User: How can a small protein grip a site where aromatic rings, which favor being covered, sit among polar groups that need hydrogen-bond partners once water is displaced? The target is the NlpC/P60 domain of Cgl2188, a probable endopeptidase from Corynebacterium glutamicum.

Target: ASTGQAIVDAARTKIGSPYGWGATGPNAFDCSGLTSWAYSQVGKSIPRTSQAQAAQGTPVAYSDLQAGDIVAFYSGATHVGIYSGHGTVIHALNSSTPLSEHSLDYMPFHSAVRF

Starting minibinder: QYPDDYDEEGYITEAVAERFEEAAREFAKKYNFTYFHAPSPEGGAIAILKNGKAVASVEQLNARTIEIAPKNEEGKRIRDALRKVMEKYGFVLQ

Advisor: It has to match both shape and polarity across a surface built largely from loops. All the structures and outcomes here are model predictions, untested by experiment. Each trial edits the baseline, meaning the best design so far. The first baseline is this 94-residue binder, which the model cannot place on the target with confidence.

User: What do E21D, H37W, P41D and A45Q do to the binder?

Advisor: The variant scores just as poorly as the start. The edits span the first helix, two strands and a loop, but neither design has a reliable placement, so there are no contacts to interpret. None is kept.

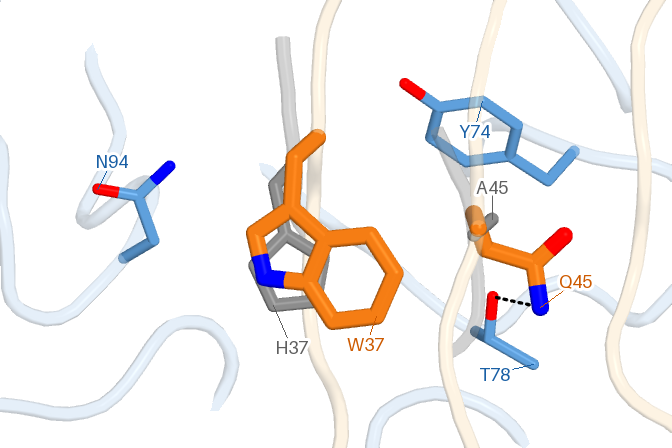
A45Q and H37W, with old side chains in gray, new ones in orange, and target Y74, T78 and N94 in blue. Throughout, dashed lines are the polar contacts of just the one model drawn; the text counts only contacts that most of the models share.

User: How about A38F, P39M and I46V?

Advisor: Computed binding goes up sharply, and this becomes the baseline. The binder now has a defined position. Its F38, on the first strand, lies against target Y74, T78, H79 and L93. In the following loop, M39 contacts target Y19, W21, N94 and S95, while its backbone hydrogen-bonds to Y19 and the backbone of L93. Binder V46, on the second strand, only grazes target Y74. Added nonpolar contact plausibly helps, but the edits share the credit.

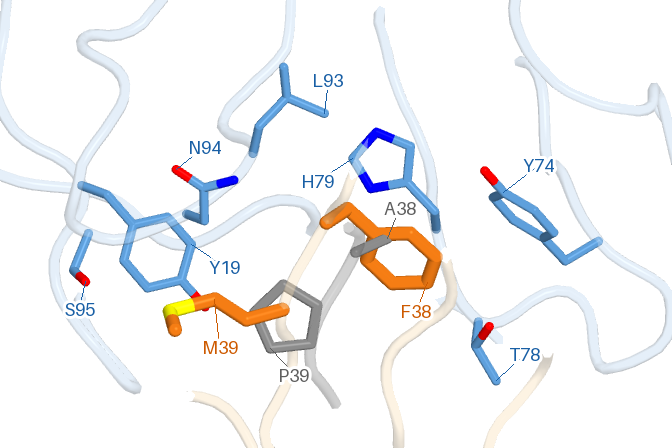
P39M and A38F beside target Y19, Y74, H79 and L93.

User: What happens with E14L, H37Q and S40W?

Advisor: The design scores far below the baseline and is set aside. Beforehand, binder E14 rests on target W21, binder H37 hydrogen-bonds to target N94, and binder S40 brushes target Y19, W21 and T78. Afterwards, no dependable complex emerges. Tryptophan may crowd the loop, though this trial does not isolate it.

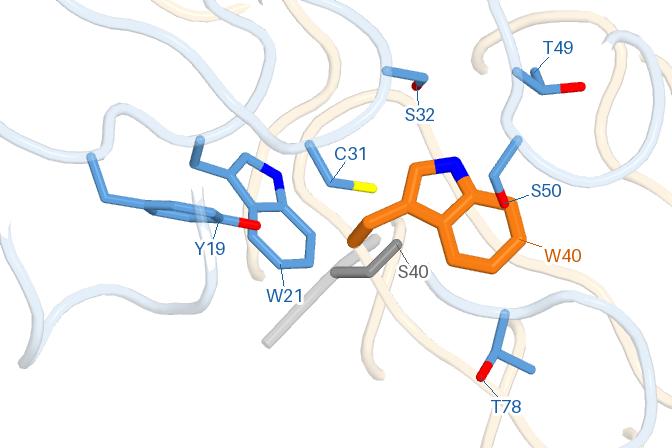
S40W with target Y19, W21, T49 and T78.

User: And E42P alone?

Advisor: It is expected to reduce affinity greatly, so glutamate stays. Binder E42, in the loop, sits against target T49 and hydrogen-bonds to target S50. With proline, the placement becomes uncertain, perhaps because the carboxylate is gone or because the ring restricts the backbone.

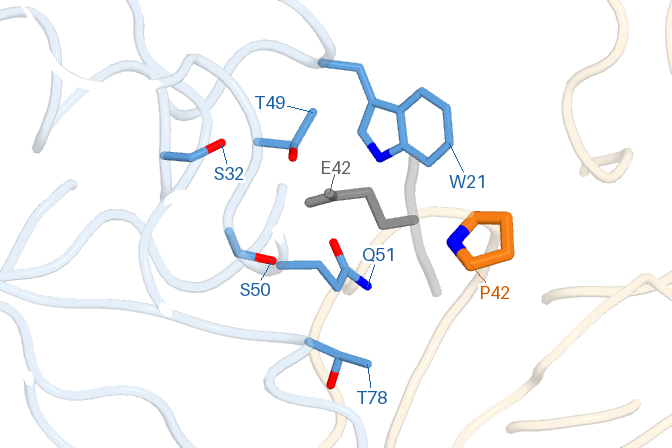
E42P near target T49, S50 and Q51.

User: What about E14K, S40G, P41D and A45Q?

Advisor: By the model, this variant is much less likely to bind, and the baseline stands. Binder E14 and P41 originally meet target W21, binder A45 meets target Y74, and S40 makes only light contact. The edited binder cannot be placed reliably. Putting more polar groups at 41 and 45, against aromatic rings, could be costly, as could loosening the loop.

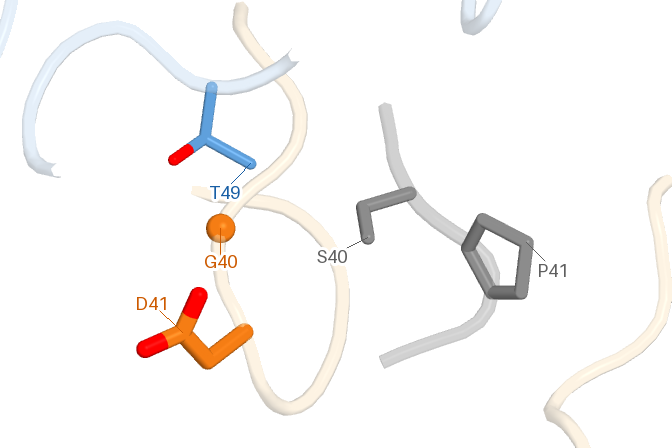
P41D and S40G near target T49, with the old binder laid onto the new pose.

User: What does M39P do by itself?

Advisor: Computed binding drops steeply, so M39 is retained. Its contacts around target Y19 and W21 give way to an unresolved arrangement. Proline has less reach and no backbone NH to donate, so lost packing or loss of the bond to target L93 may matter in this version of the binder.

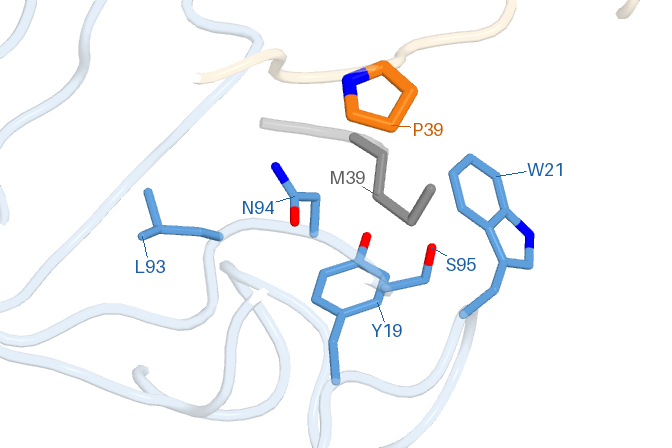
M39P among target Y19, W21, L93 and N94.

User: And M39Y?

Advisor: It scores below the baseline and is not kept. Tyrosine preserves the backbone NH, yet the model again finds no convincing placement. Its rigid ring may fit poorly where flexible methionine lies against target Y19, W21 and N94.

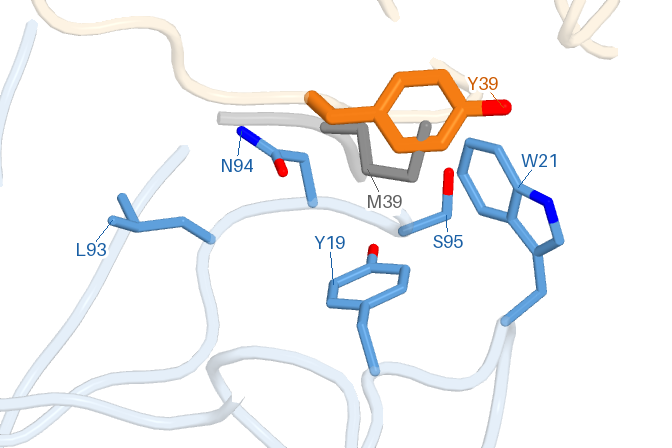
M39Y with target Y19, W21, N94 and S95.

User: What comes of S57Y, on the third strand?

Advisor: This edit is expected to enhance affinity greatly, and it enters the baseline. Serine scarcely reaches target Y74, whereas tyrosine lies against both Y74 and target P108, probably covering surface that the short side chain leaves open. Elsewhere, binder S40 and E42 gain hydrogen bonds to the backbones of target T78 and Q51, respectively. Binder F36 loses contact with target H91, and binder E59 loses its bond to the backbone of target G76.

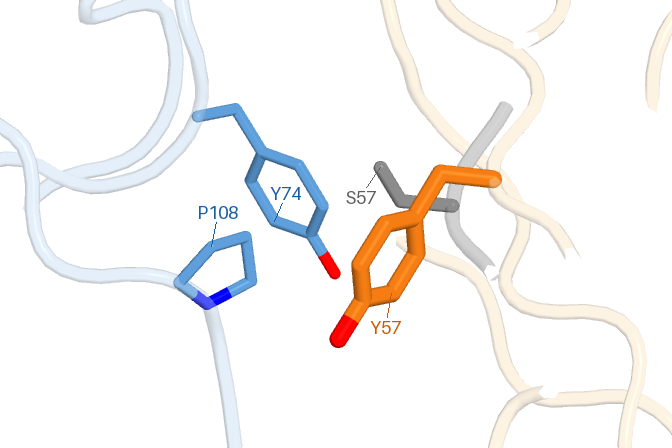
S57Y beside target Y74 and P108.

User: What if F36I, F38A, M39P and E59N come together?

Advisor: The combination scores far above the baseline, and all four carry forward. Binder I36 keeps target L93 and Y106 but gives up M107, and binder A38 retains only target H79. Binder P39 contacts target Y19, W21 and N94 without methionine's backbone bonds, while binder N59 still hydrogen-bonds to target S75. Meanwhile, binder S40 settles against target T78, and binder E42 and E67 gain hydrogen bonds to target T49 and S75, respectively.

Smaller side chains may let the whole face seat better, though no single edit can be credited. M39P is unfavorable alone in the earlier baseline, so its effect seems to depend on its neighbors.

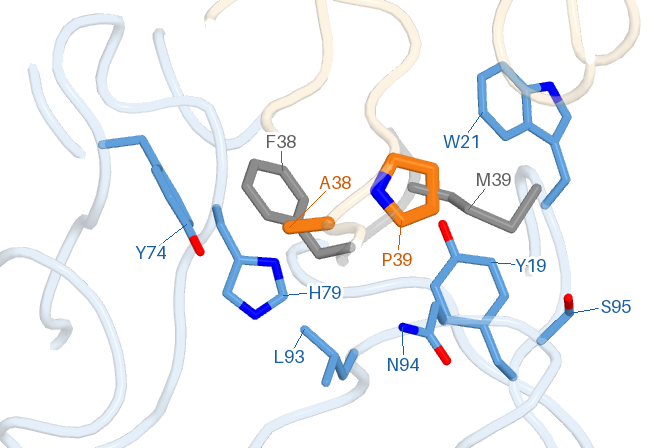
M39P and F38A with target Y19, W21, Y74 and H79.

User: How do I36Y, P41D, E42R and G43S fare?

Advisor: Computed binding goes down heavily, and all are dropped. In the baseline, these positions contact target L93, Y106 and W21 and hydrogen-bond to target T49 through Q51 and T78, the last through the backbone of binder G43. The variant has no trustworthy placement. Reversing a charge or replacing a flexible glycine could disrupt the loop, but the causes are entangled.

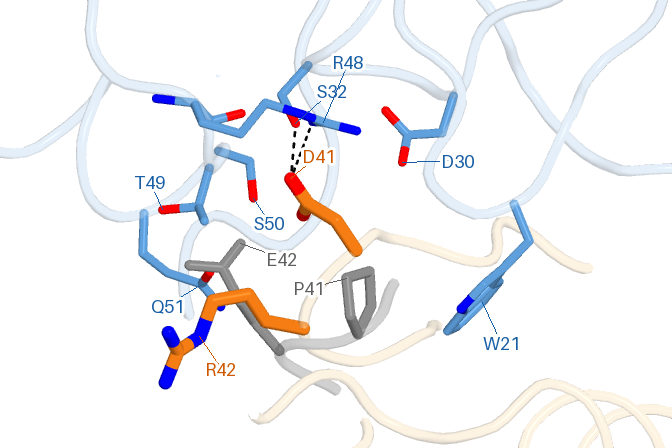
E42R and P41D near target W21, T49, S50 and Q51.

User: What about V46I?

Advisor: It scores about level with the baseline, so valine stays. Neither side chain keeps a steady contact with the target, which may be why an extra carbon matters little.

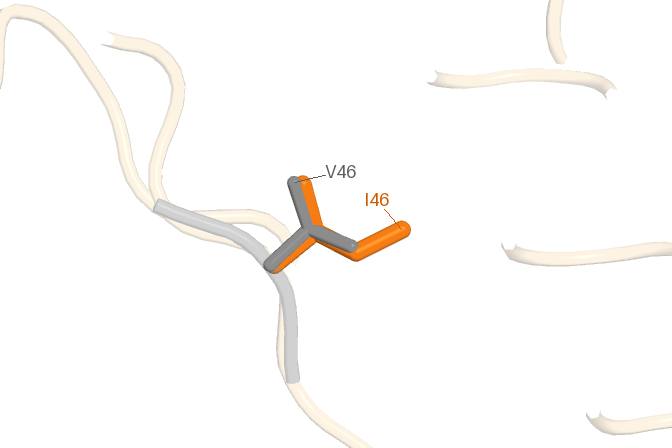
V46I, with no target residue close enough to draw.

User: What does E42R do alone?

Advisor: The model makes binding far less likely, so E42 remains. Glutamate hydrogen-bonds to target T49 and S50 and to the backbones of S50 and Q51, whereas arginine merely rests against Q51. Binder S40 and G43 also lose their bonds to target T78, although S40 gains one to Q51. This spot probably needs a compact hydrogen-bond acceptor, which neither an arginine nor a proline side chain supplies.

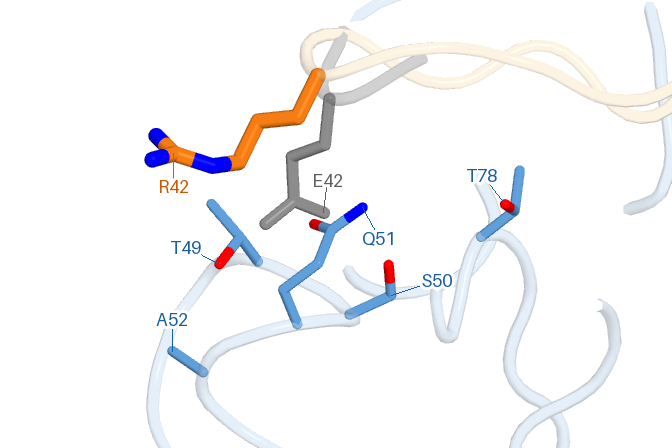
E42R beside target T49, S50, Q51 and T78.

User: And R77K, in the second helix?

Advisor: Computed binding is essentially unchanged, and the baseline holds. The edit preserves the positive charge at a position where neither residue consistently meets the target.

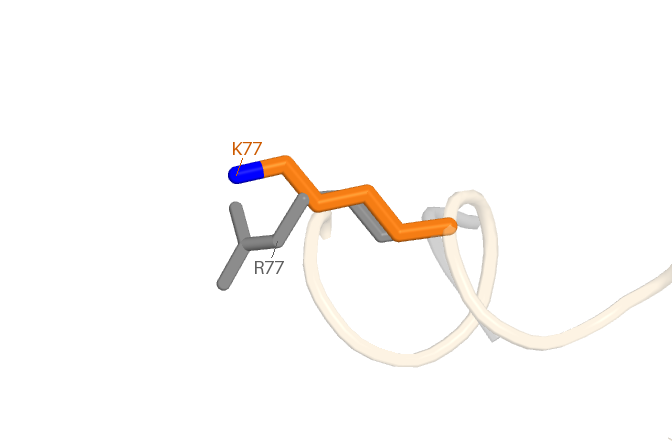
R77K, with no target residue within drawing distance.

User: What follows from I12F, E14I, A17M and E67T?

Advisor: Together they are expected to reduce affinity substantially, and none is adopted. Binder position 12 still skims target W21, and positions 14 and 17 in the first helix still lie against it. T67, on the fourth strand, lacks glutamate's bond to target S75. Despite some gains elsewhere, binder I36 loses target L93, binder P41 loses target W21, and binder E42 loses its bond to the backbone of target S50. Bulkier nonpolar groups around W21 might shift the binder.

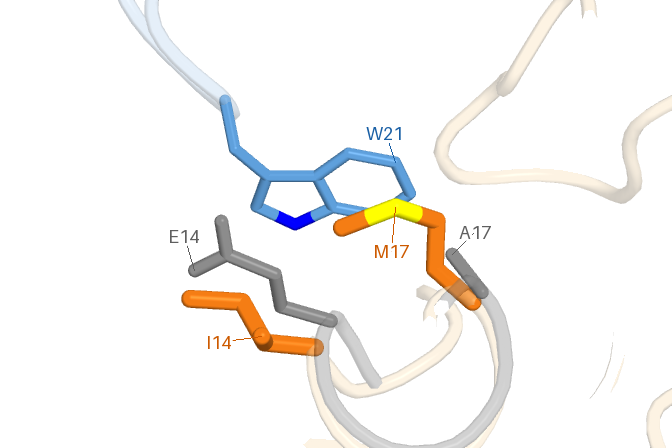
E14I and A17M next to target W21.

User: How does A47T do, on the second strand?

Advisor: It scores slightly above the baseline and is carried forward. Alanine hardly touches target Y74, while threonine hydrogen-bonds to it. Binder Y57 loses its own contact with Y74, a trade that may explain why the gain is small.

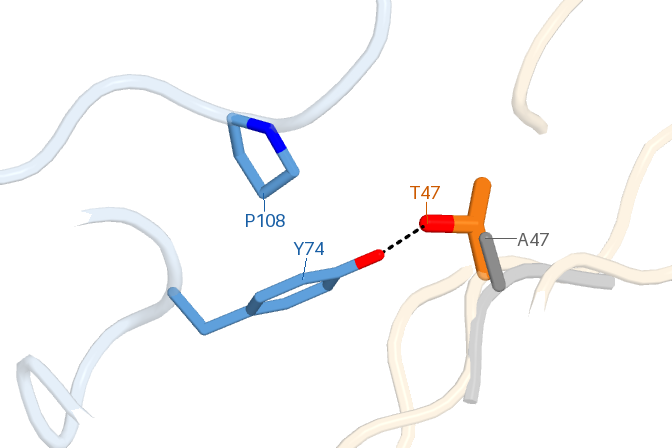
A47T with target Y74 and P108.

User: What about P41N, E42R and T47V?

Advisor: Computed binding falls a long way, leaving the baseline in place. The original residues cover target W21 and hydrogen-bond to target T49 through Q51 and Y74, but the variant's position is uncertain. Valine lacks threonine's hydroxyl, though E42R, already damaging alone, could be enough to explain the result.

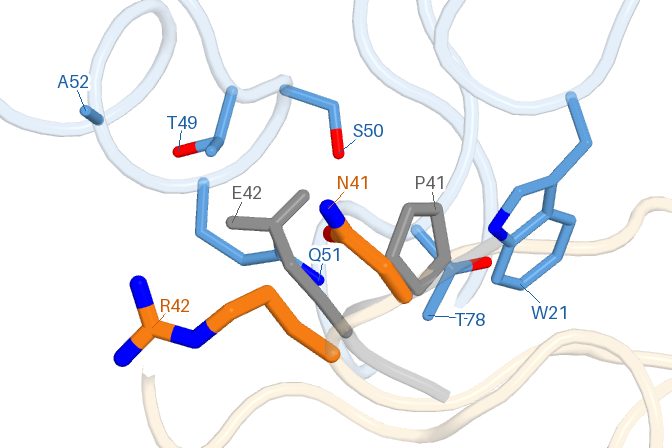
E42R and P41N near target W21, T49, S50 and Q51.

User: And E67T by itself?

Advisor: Expected affinity is about the same, and E67 is kept. The bond to target S75 disappears and binder P39 loses target W21, while binder A38 gains target Y74. That bond appears dispensable, suggesting that the earlier loss involving E67T owes more to the edits at 12, 14 and 17, or to the combination.

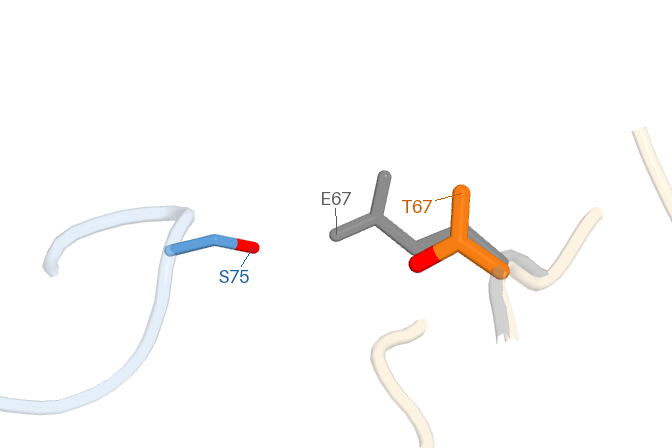
E67T beside target S75.

User: Which design is best overall, and what does this target want?

Advisor: The best is the baseline established by A47T. It scores far above the start, has a confidently predicted interface, and differs from the start by F36I, I46V, A47T, S57Y and E59N.

Its sequence: QYPDDYDEEGYITEAVAERFEEAAREFAKKYNFTYIHAPSPEGGAVTILKNGKAVAYVNQLNARTIEIAPKNEEGKRIRDALRKVMEKYGFVLQ

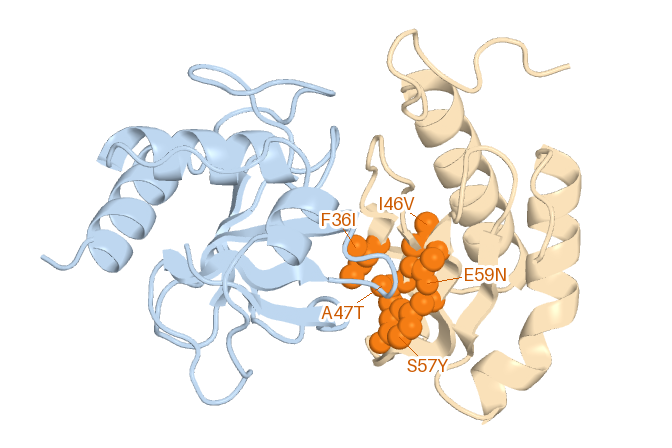
The whole final complex, with the target in pale blue, the binder in pale orange, and side chains that differ from the start as orange spheres.

The predictions favor a binder loop that combines hydrogen bonding with compact packing. Glutamate at 42 engages target T49, S50 and Q51, binder S40 and G43 bond to target T78, and prolines at 39 and 41 join binder E14 and A17 around target W21.

On the strands, they favor tyrosine at 57 against target P108 and, slightly, a hydroxyl at 47 for target Y74. Binder I36, A38, P39 and N59 are favored as a set, with I36 on target L93 and Y106, A38 on target H79, and N59 bonded to target S75. Binder positions 46, 67 and 77 tolerate the single edits tried.

The clearest thing to avoid is arginine or proline at 42. Combined edits also caution, less directly, against bulk at 40, polar replacements at 41 and larger nonpolar groups around target W21. Position 39 is best chosen together with its neighbors.